Designing a minibinder for a DUF192 domain protein

A tyrosine sits beside an arginine in a loop of our target, the DUF192 domain-containing protein of Alloalcanivorax marinus, offering both a ring to lean on and a hydroxyl to hydrogen-bond with.

Target sequence: MGDPQRPVRVEVASTPEQRARGLMERDRLAADAGMLFRFDPPAPAEQGFYMYRTRIPLDIAFLDADGRILDIQTMTPCDSRVAVLCRVYRPGQGYHQALEVNAGYFQRHGIRPGDRVHPARGDTCR

Starting minibinder, 84 residues: LKIFVKKFKNGDIYVKQIDDEGFVYEIYLKKSEVKKLMKYYGIKSYEEFGEEKIKEIFRELWEEFKFLNSELPEYEPEEIIIEK

In silico complex, binder last:
């Protein structure tokens, strides 16, 4: 069913400031673009994502340390100006990374839990 | 930070925040939103949700708001592969 490998151009959110801002206030995200969130130390199961100040609907894939997809959810913009009133999306376990893309992306491309996300640079392994 | 609160008979609340530079931030919460806020903080009745508790909550939320409104971070681009 199409290409078994799919490249995505991401912005990487590694610092607390980058992760907190995320894709807030963006009006669009290109078809094969996203944001990759990295957590060191890993995020506990209680830590989740919200759509506070986020204008576009998103899909999220929660990833383990090896980039394996643990869970996929579709998230919709939060209508509240008060952050604690926004829904929190959680995968039900700890995770090391999360990938946000346009809503419907994972279903549209047949991407499911168990699939793997890895860097495109194949020459870094020695 | 100065916080002014008005509770309405219909269950709505109004919060006005004035920062150290004099800028005004106004938030109006309808009854349904107030109920959600009360549930989040474990407050069982609107009568128990007094002005001082509301101010305390919004001072806490103000710190997060300032953090999110700080300088926009820059992000490093990267290409990843999703492999089925």
């Amino acid at each position: 069913m199409g290409d078994p490998q799919r490249p995505v151009r991401v912005e990487v959110a590694s610092t607390p400031e980058q992760r907190a801002r995320g894709l807030m206030e963006r009006d669009r995200l290109a078809a094969d673009a996203g944001m990759l969130f990295r957590f060191d130390p890993p995020a506990p199961a209680e830590q989740g994502f919200y759509m506070y100040r986020t204008r576009i609907p998103l899909d999220i894939a929660f990833l383990d340390a090896d980039g394996r997809i643990l869970d996929i959810q579709t998230m919709t913009p939060c209508d509240s100006r008060v952050a604690v009133l926004c829904r929190v999306y959680r995968p039900g376990q700890g995770y090391h990374q999360a990938l946000e893309v346009n809503a419907g992306y994972f279903q549209r491309h047949g991407i499911r839990p168990g699939d793997r996300v890895h860097p495109a640079r194949g020459d870094t392994c020695r | 930070l100065k916080i002014f609160v008005k509770k309405f008979k219909n269950g709505d609340i109004y919060v006005k925040q004035i920062d150290d530079e004099g800028f005004v931030y106004e938030i109006y919460l309808k009854k349904s939103e107030v109920k959600k806020l009360m549930k989040y903080y474990g407050i069982k009745s609107y009568e128990e949700f007094g002005e001082e508790k509301i101010k305390e909550i919004f001072r806490e939320l103000w710190e997060e708001f300032k953090f999110l409104n700080s300088e926009l971070p820059e992000y490093e681009p990267e290409e990843i592969i999703i492999e089925k």

All structures and binding effects here are predicted by computation, not measured. Each candidate adds mutations to the parent, the best design so far. Residues belong to the binder unless assigned to the target.

What happens with F67→L + E76→K + I80→N + I82→R?

Result: a large predicted loss, with no reliable bound structure. In the parent, I80 and I82 of strand 4 nestle against target V8, L99 and V117. Polar replacements probably suit this greasy surface poorly, though neither is tested alone.

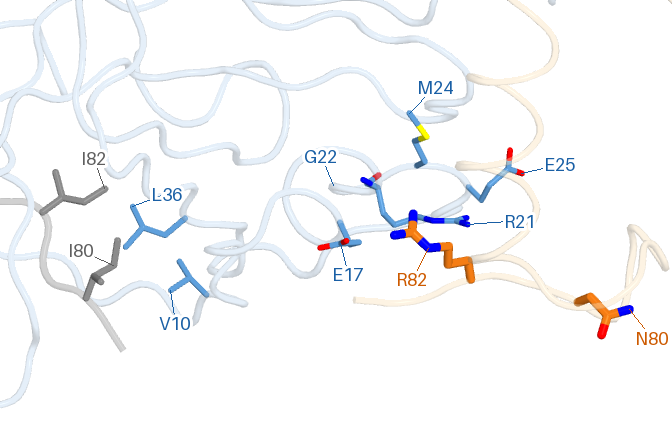
I82→R and I80→N laid onto the parent's pose, with target residues including V10 and L36; old side chains are gray, new ones orange and target residues blue. Only one of the repeated predictions is pictured each time, with dashes for its possible hydrogen bonds; only those that persist from model to model count as bonds in the text.

How does Y40→F + L68→Y + I81→E fare?

Result: predicted affinity is lower. Positions 40 and 68 keep their partners, but E81 loses the isoleucine's contacts with target Q5 and P7, and neighbouring I82 loses a backbone hydrogen bond. A loosened strand is the likely cause.

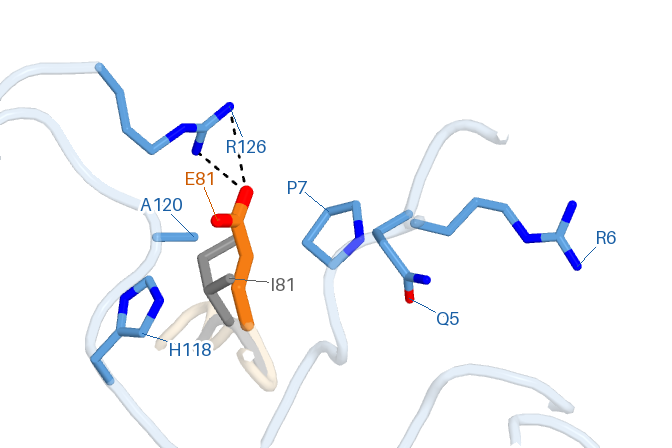
I81→E with target Q5, P7, H118 and A120.

What about Q17→M + E60→G + F65→E?

Result: predicted binding is improved, and this becomes the parent. In helix 2, F65 only grazes target Y52 and R53, whereas glutamate hydrogen-bonds to the tyrosine and forms a salt bridge with the arginine. That pairing plausibly explains the gain, since positions 17 and 60 make no lasting contact.

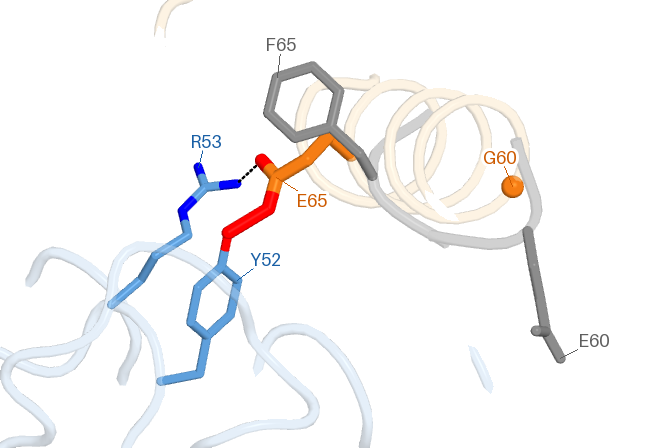
F65→E and E60→G with target Y52 and R53.

Where does Y41→V + F67→N + L68→D lead?

Result: predicted binding is greatly reduced, and no dependable pose emerges. In the parent, F67 leans on target E17, while L68 covers target A20, M24 and Y52. Burying aspartate there would strip water from a charge, probably at considerable cost.

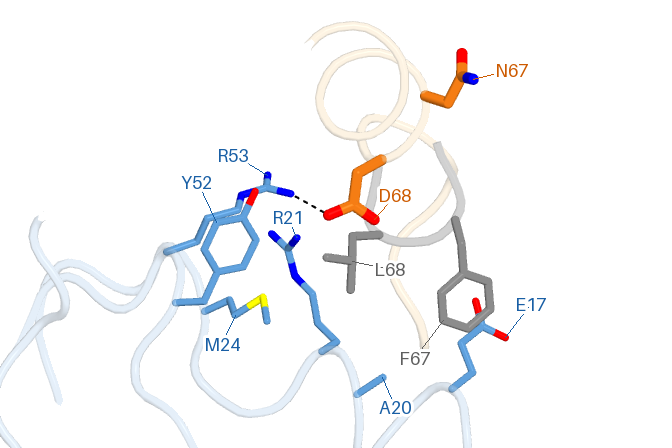
L68→D and F67→N with target E17, A20, M24 and Y52.

What would you expect from L61→Q + F67→L + L72→K?

Result: a predicted gain, and all three carry forward. Where L61 hardly reaches the target, glutamine hydrogen-bonds to target Y52 and the backbone of target R81 and A83. An amide both donates and accepts hydrogen bonds, which seems to suit this spot. L67 shifts from target E17 to A20, and position 72 stays against target R21.

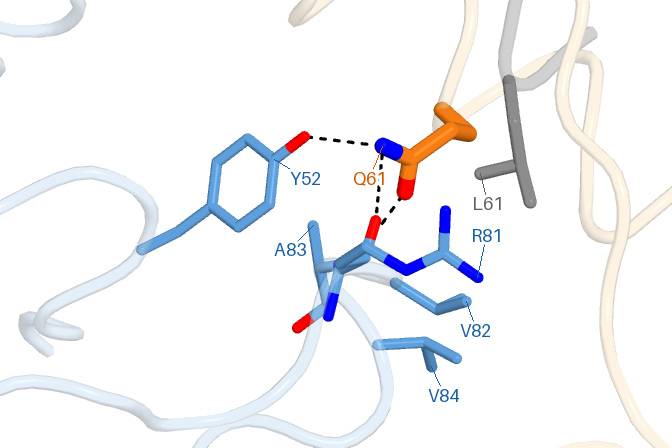
L61→Q with target Y52, R81, V82 and A83.

How about L68→D + K72→W + Y75→W?

Result: predicted affinity is much lower. D68 gives up the leucine's packing against target R21, M24 and R53. In the following loop, Y75 fits against target E11, A13, Q18 and M35 and makes a hydrogen bond, while bulkier tryptophan keeps only the E11 contact. Either loss could be responsible.

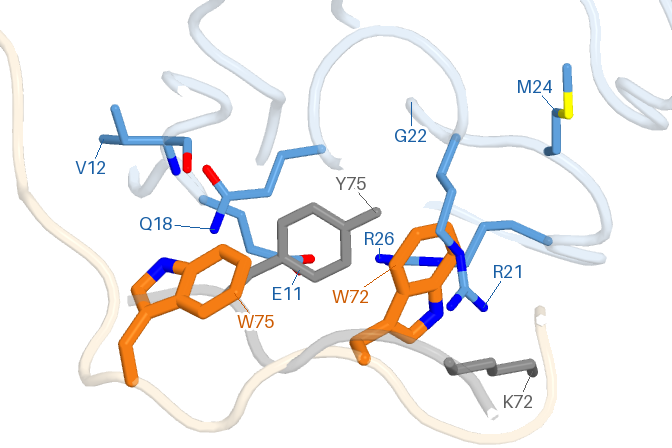
Y75→W and K72→W with target E11, Q18 and R21, the parent laid onto the new pose.

What does K36→Q + Y40→K + E64→V + E71→Y do?

Result: this is expected to be a stronger binder and becomes the parent. V64 trades a hydrogen bond to target Y50 for nonpolar contact with target M24, still touching Y52. In helix 1, Q36 rests on target L85 and K40 hydrogen-bonds to the backbone of target V84. The backbone of Y71 bonds to target R21. The credit cannot be divided.

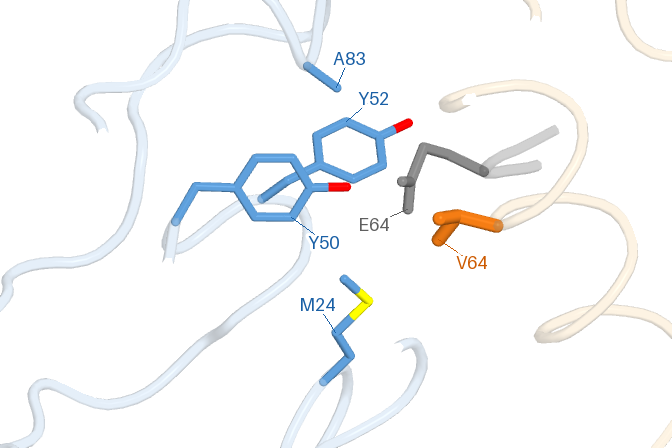
E64→V with target M24, Y50 and Y52.

And L68→Y + I80→L + E83→R?

Result: predicted binding is essentially unchanged, so the parent stays. Y68 covers the same target residues as leucine, and L80 stays hydrophobic against target V10 and V117. R83 loses a hydrogen bond to target H118, but both strand positions keep their backbone pairing, which may matter more.

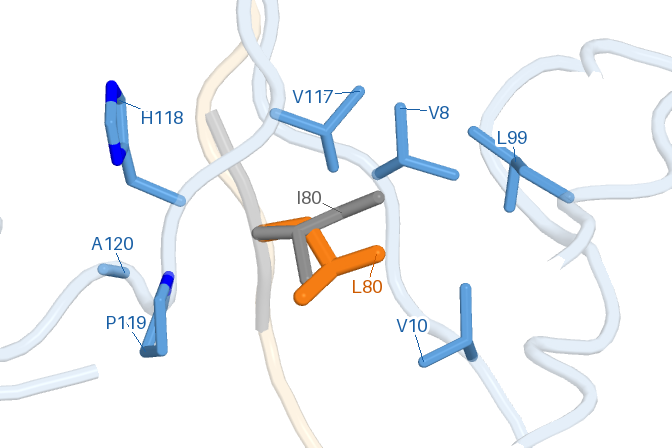
I80→L with target V8, V10, L99 and V117.

What follows from Y28→Q + K30→T + G50→T?

Result: predicted affinity is higher, and all three join the parent. The contacts do not explain why. Position 28 keeps its backbone hydrogen bond to target R81, T30 merely brushes that arginine, and T50 has no steady partner.

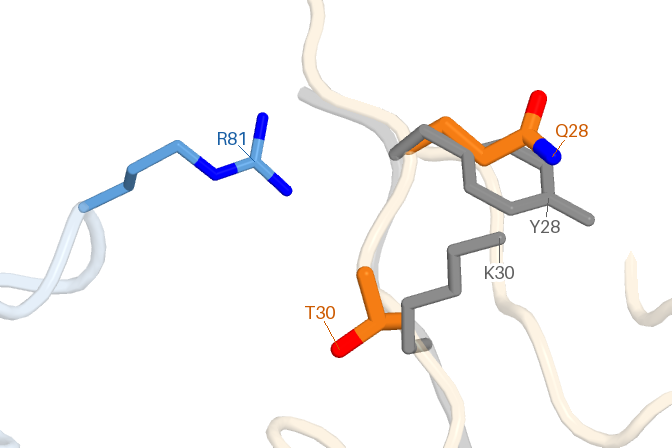
Y28→Q and K30→T with target R81.

How does I57→V + L68→R + E79→K + E83→L compare?

Result: it is predicted to be severely damaging. Strand 4 appears to slip by one residue, with K79 taking E78's place near the like charge of target R38, and L83 taking I82's against target I111 and V117. R68 gains a salt bridge to target E25 but lies near positive target R53.

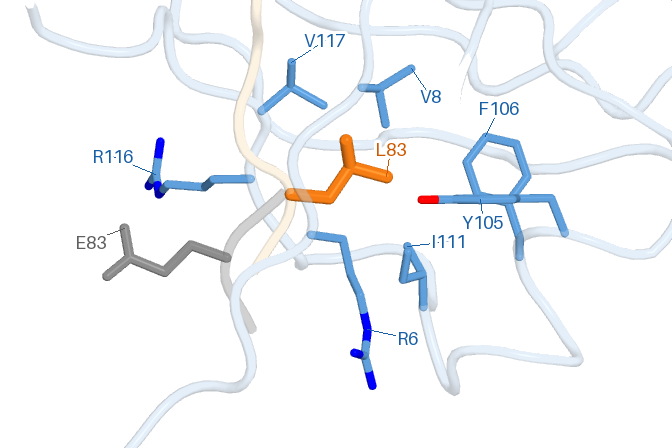
E83→L with target R6, I111 and V117.

What of Q28→K + Q36→E + Y71→F?

Result: the set is predicted to be tolerated, without displacing the parent. Position 28 bonds to target R81 through its backbone, which lysine also provides. E36 still rests on target L85, and position 71 has little contact to lose.

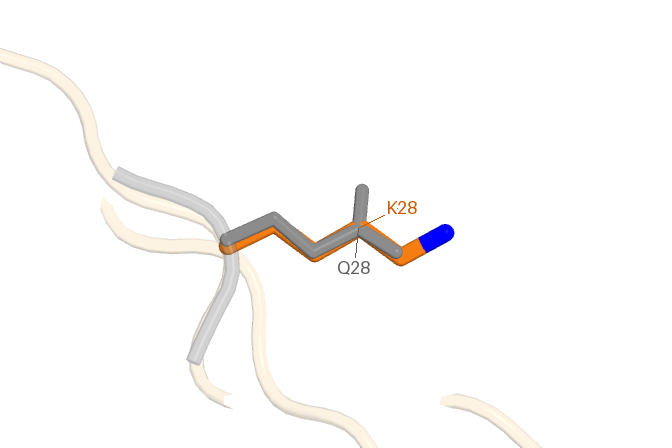
Q28→K, with no target residue near enough to draw.

Which way does Q36→K + V64→E + E65→W + P77→I go?

Result: predicted binding is reduced. Tryptophan at 65 forfeits the hydrogen bond to target Y52 and the salt bridge to target R53, while E64 leaves target M24 and Y52 for A20 and Y50. A weaker hold around target Y52 is a reasonable explanation.

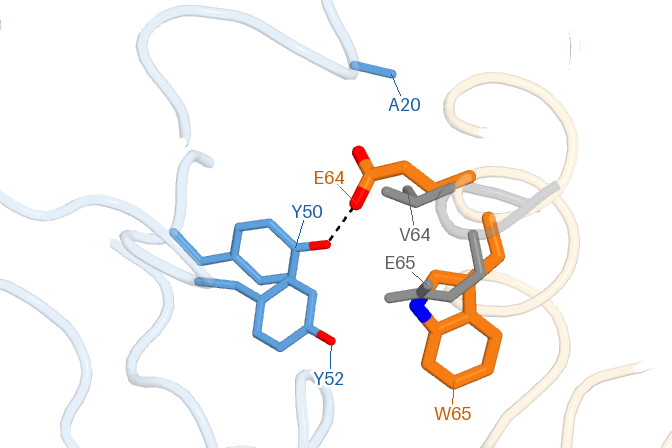
V64→E and E65→W with target A20, Y50 and Y52, the parent laid onto the new pose.

What do you make of E33→W + Q61→W + E83→S?

Result: this candidate is expected to be a far weaker binder. Both tryptophans find packing, but E33's salt bridge to target R81 and Q61's hydrogen bonds disappear. S83 keeps the bonds at its position, suggesting that the trouble lies in exchanging well-placed polar groups for bulk.

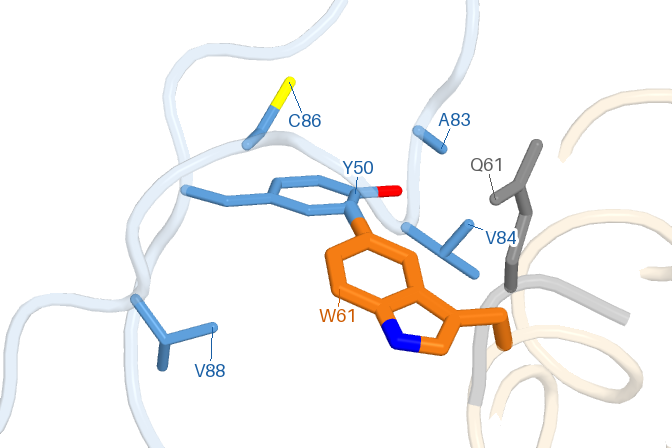
Q61→W with target Y50, A83 and V84, the parent laid onto the new pose.

What comes of Y25→L + Q28→E + F58→V?

Result: the predicted loss is large. Valine in helix 2 no longer reaches target V82 as phenylalanine does, and Q61 loses packing against target Y52 and A83. Position 25 has little contact to lose and E28 keeps its backbone bond, so the missing ring at 58 is the leading suspect.

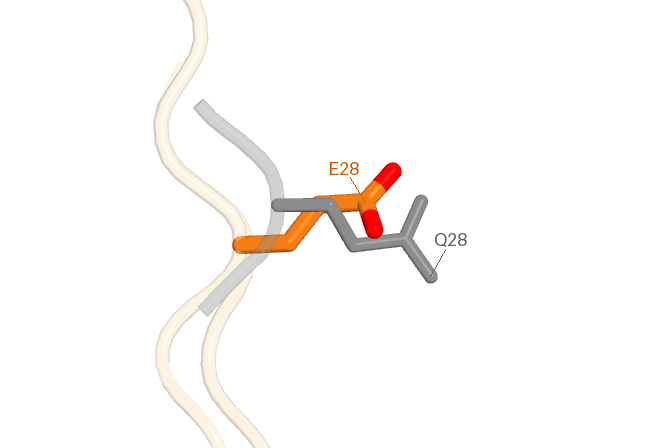
Q28→E, with no target residue within drawing range.

How would T30→E + L67→Y + K72→L + E76→L behave?

Result: predicted affinity is lower. Y67 keeps target E17 and A20 but loses the leucine's contact with target R21. The three loop positions retain their partners, so the contacts offer only a partial explanation.

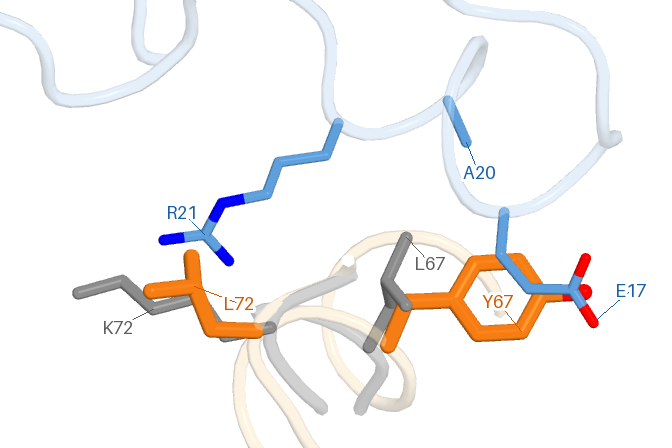
L67→Y and K72→L with target E17, A20 and R21.

What is the effect of E65→D + L68→W + E78→F + I81→L?

Result: a predicted loss. D65 preserves the bonds to target Y52 and R53, but F78 cannot form glutamate's salt bridge with target R38, and L81 loses packing against target H118. L67 also leaves target A20 and R21, perhaps crowded by W68.

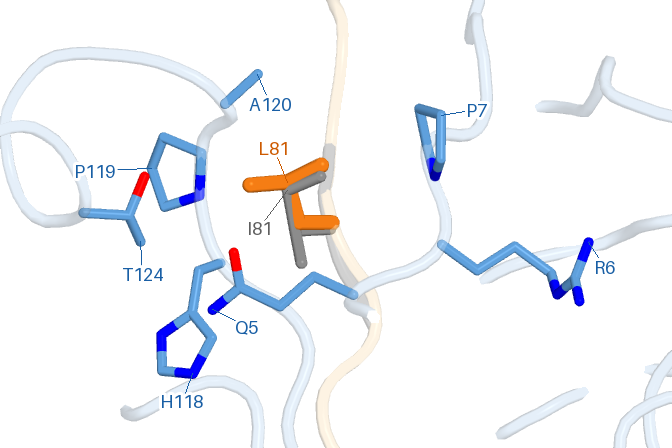
I81→L with target Q5, P7, H118 and A120.

And what about Y25→N + E74→R + E76→D?

Result: predicted binding is about the same, and the parent stands. Loop positions 74 and 76 hydrogen-bond to target Q18 and V12 through their backbones, which probably explains why even a charge reversal is accommodated.

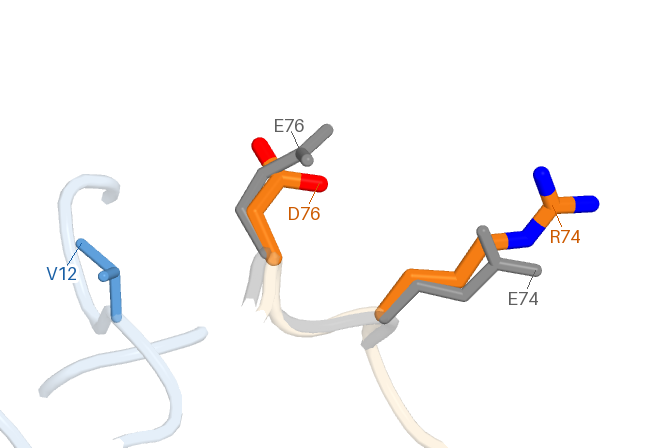
E76→D and E74→R with target V12.

Where does F58→N + L67→A + K84→R land?

Result: it is predicted to be damaging. R84 picks up contacts with target G2, P4 and I111, but N58 loses target V82, and A67 loses packing along target E17, A20 and R21. Those losses in helix 2 seem to outweigh anything gained at the tail.

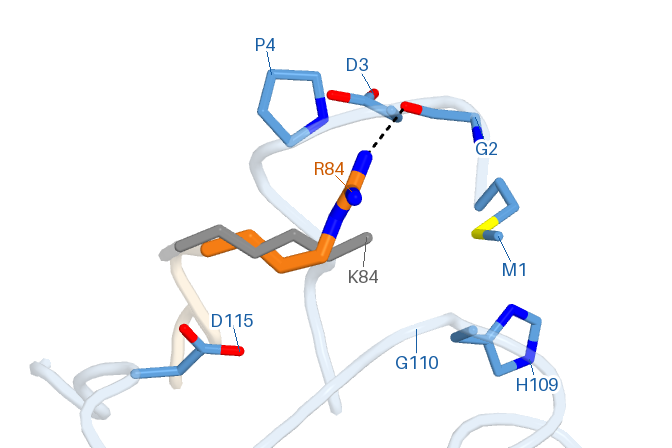
K84→R with target G2, P4, G110 and D115.

How does Y25→D + L37→I + P77→D turn out?

Result: predicted affinity is about level, so the parent remains. I37 keeps target L85 and adds V82, while D77 brings a negative charge near target E11. These effects may cancel, or each may be small.

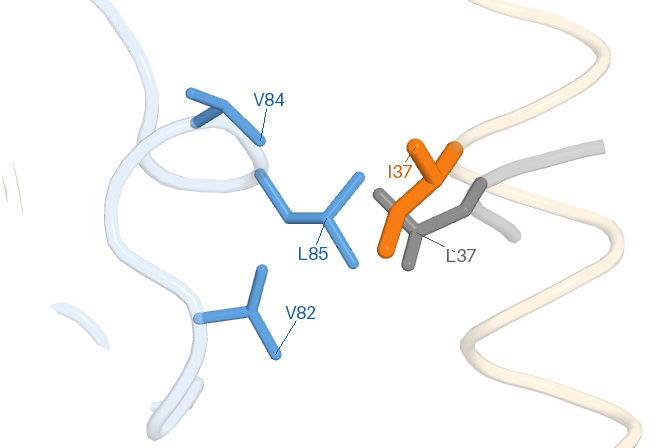
L37→I with target V82, V84 and L85.

The best design is the candidate that adds Y28→Q + K30→T + G50→T to the three sets adopted before it. Its predicted binding is far better than the starting design's, and its interface is modelled with confidence.

Final sequence: LKIFVKKFKNGDIYVKMIDDEGFVYEIQLTKSEVKQLMKKYGIKSYEEFTEEKIKEIFRGQWEVEKLLNSYKPEYEPEEIIIEK

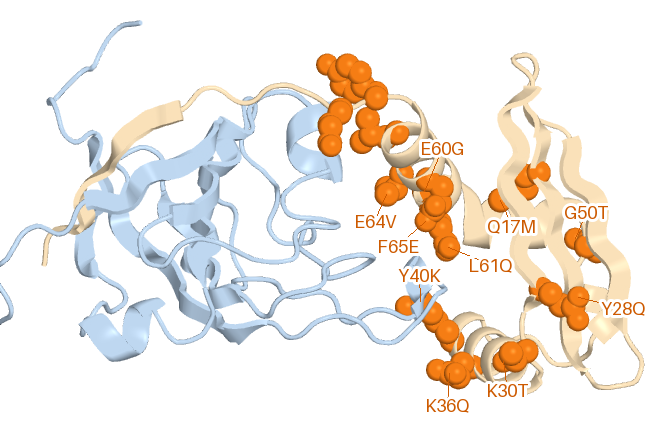
The final complex, with the target pale blue, the binder pale orange and side chains that differ from the start as orange spheres.

So what does this target want? With mutations always arriving in groups, each preference is an inference. The predictions favor a terminal strand held in register by backbone pairing, with aliphatic side chains at 80 to 82 and glutamate at 78 facing target R38. In the preceding loop they favor tyrosine at 75, while 74 and 76 have some freedom.

Along helix 2 they favor phenylalanine at 58 against target V82, an amide at 61 bridging target Y52 and nearby backbone, and an acid at 65 for target Y52 and R53. Valine at 64 and leucines at 67 and 68 cover the patch around target R21 and M24, with tyrosine also tolerated at 68. Helix 1 adds an acid at 33 for target R81 and packing against target V84 and L85. The predictions argue against charges at 68 or 80 to 82, smaller residues at 58, and tryptophan in place of the hydrogen-bonding side chains at 61, 65 and 75.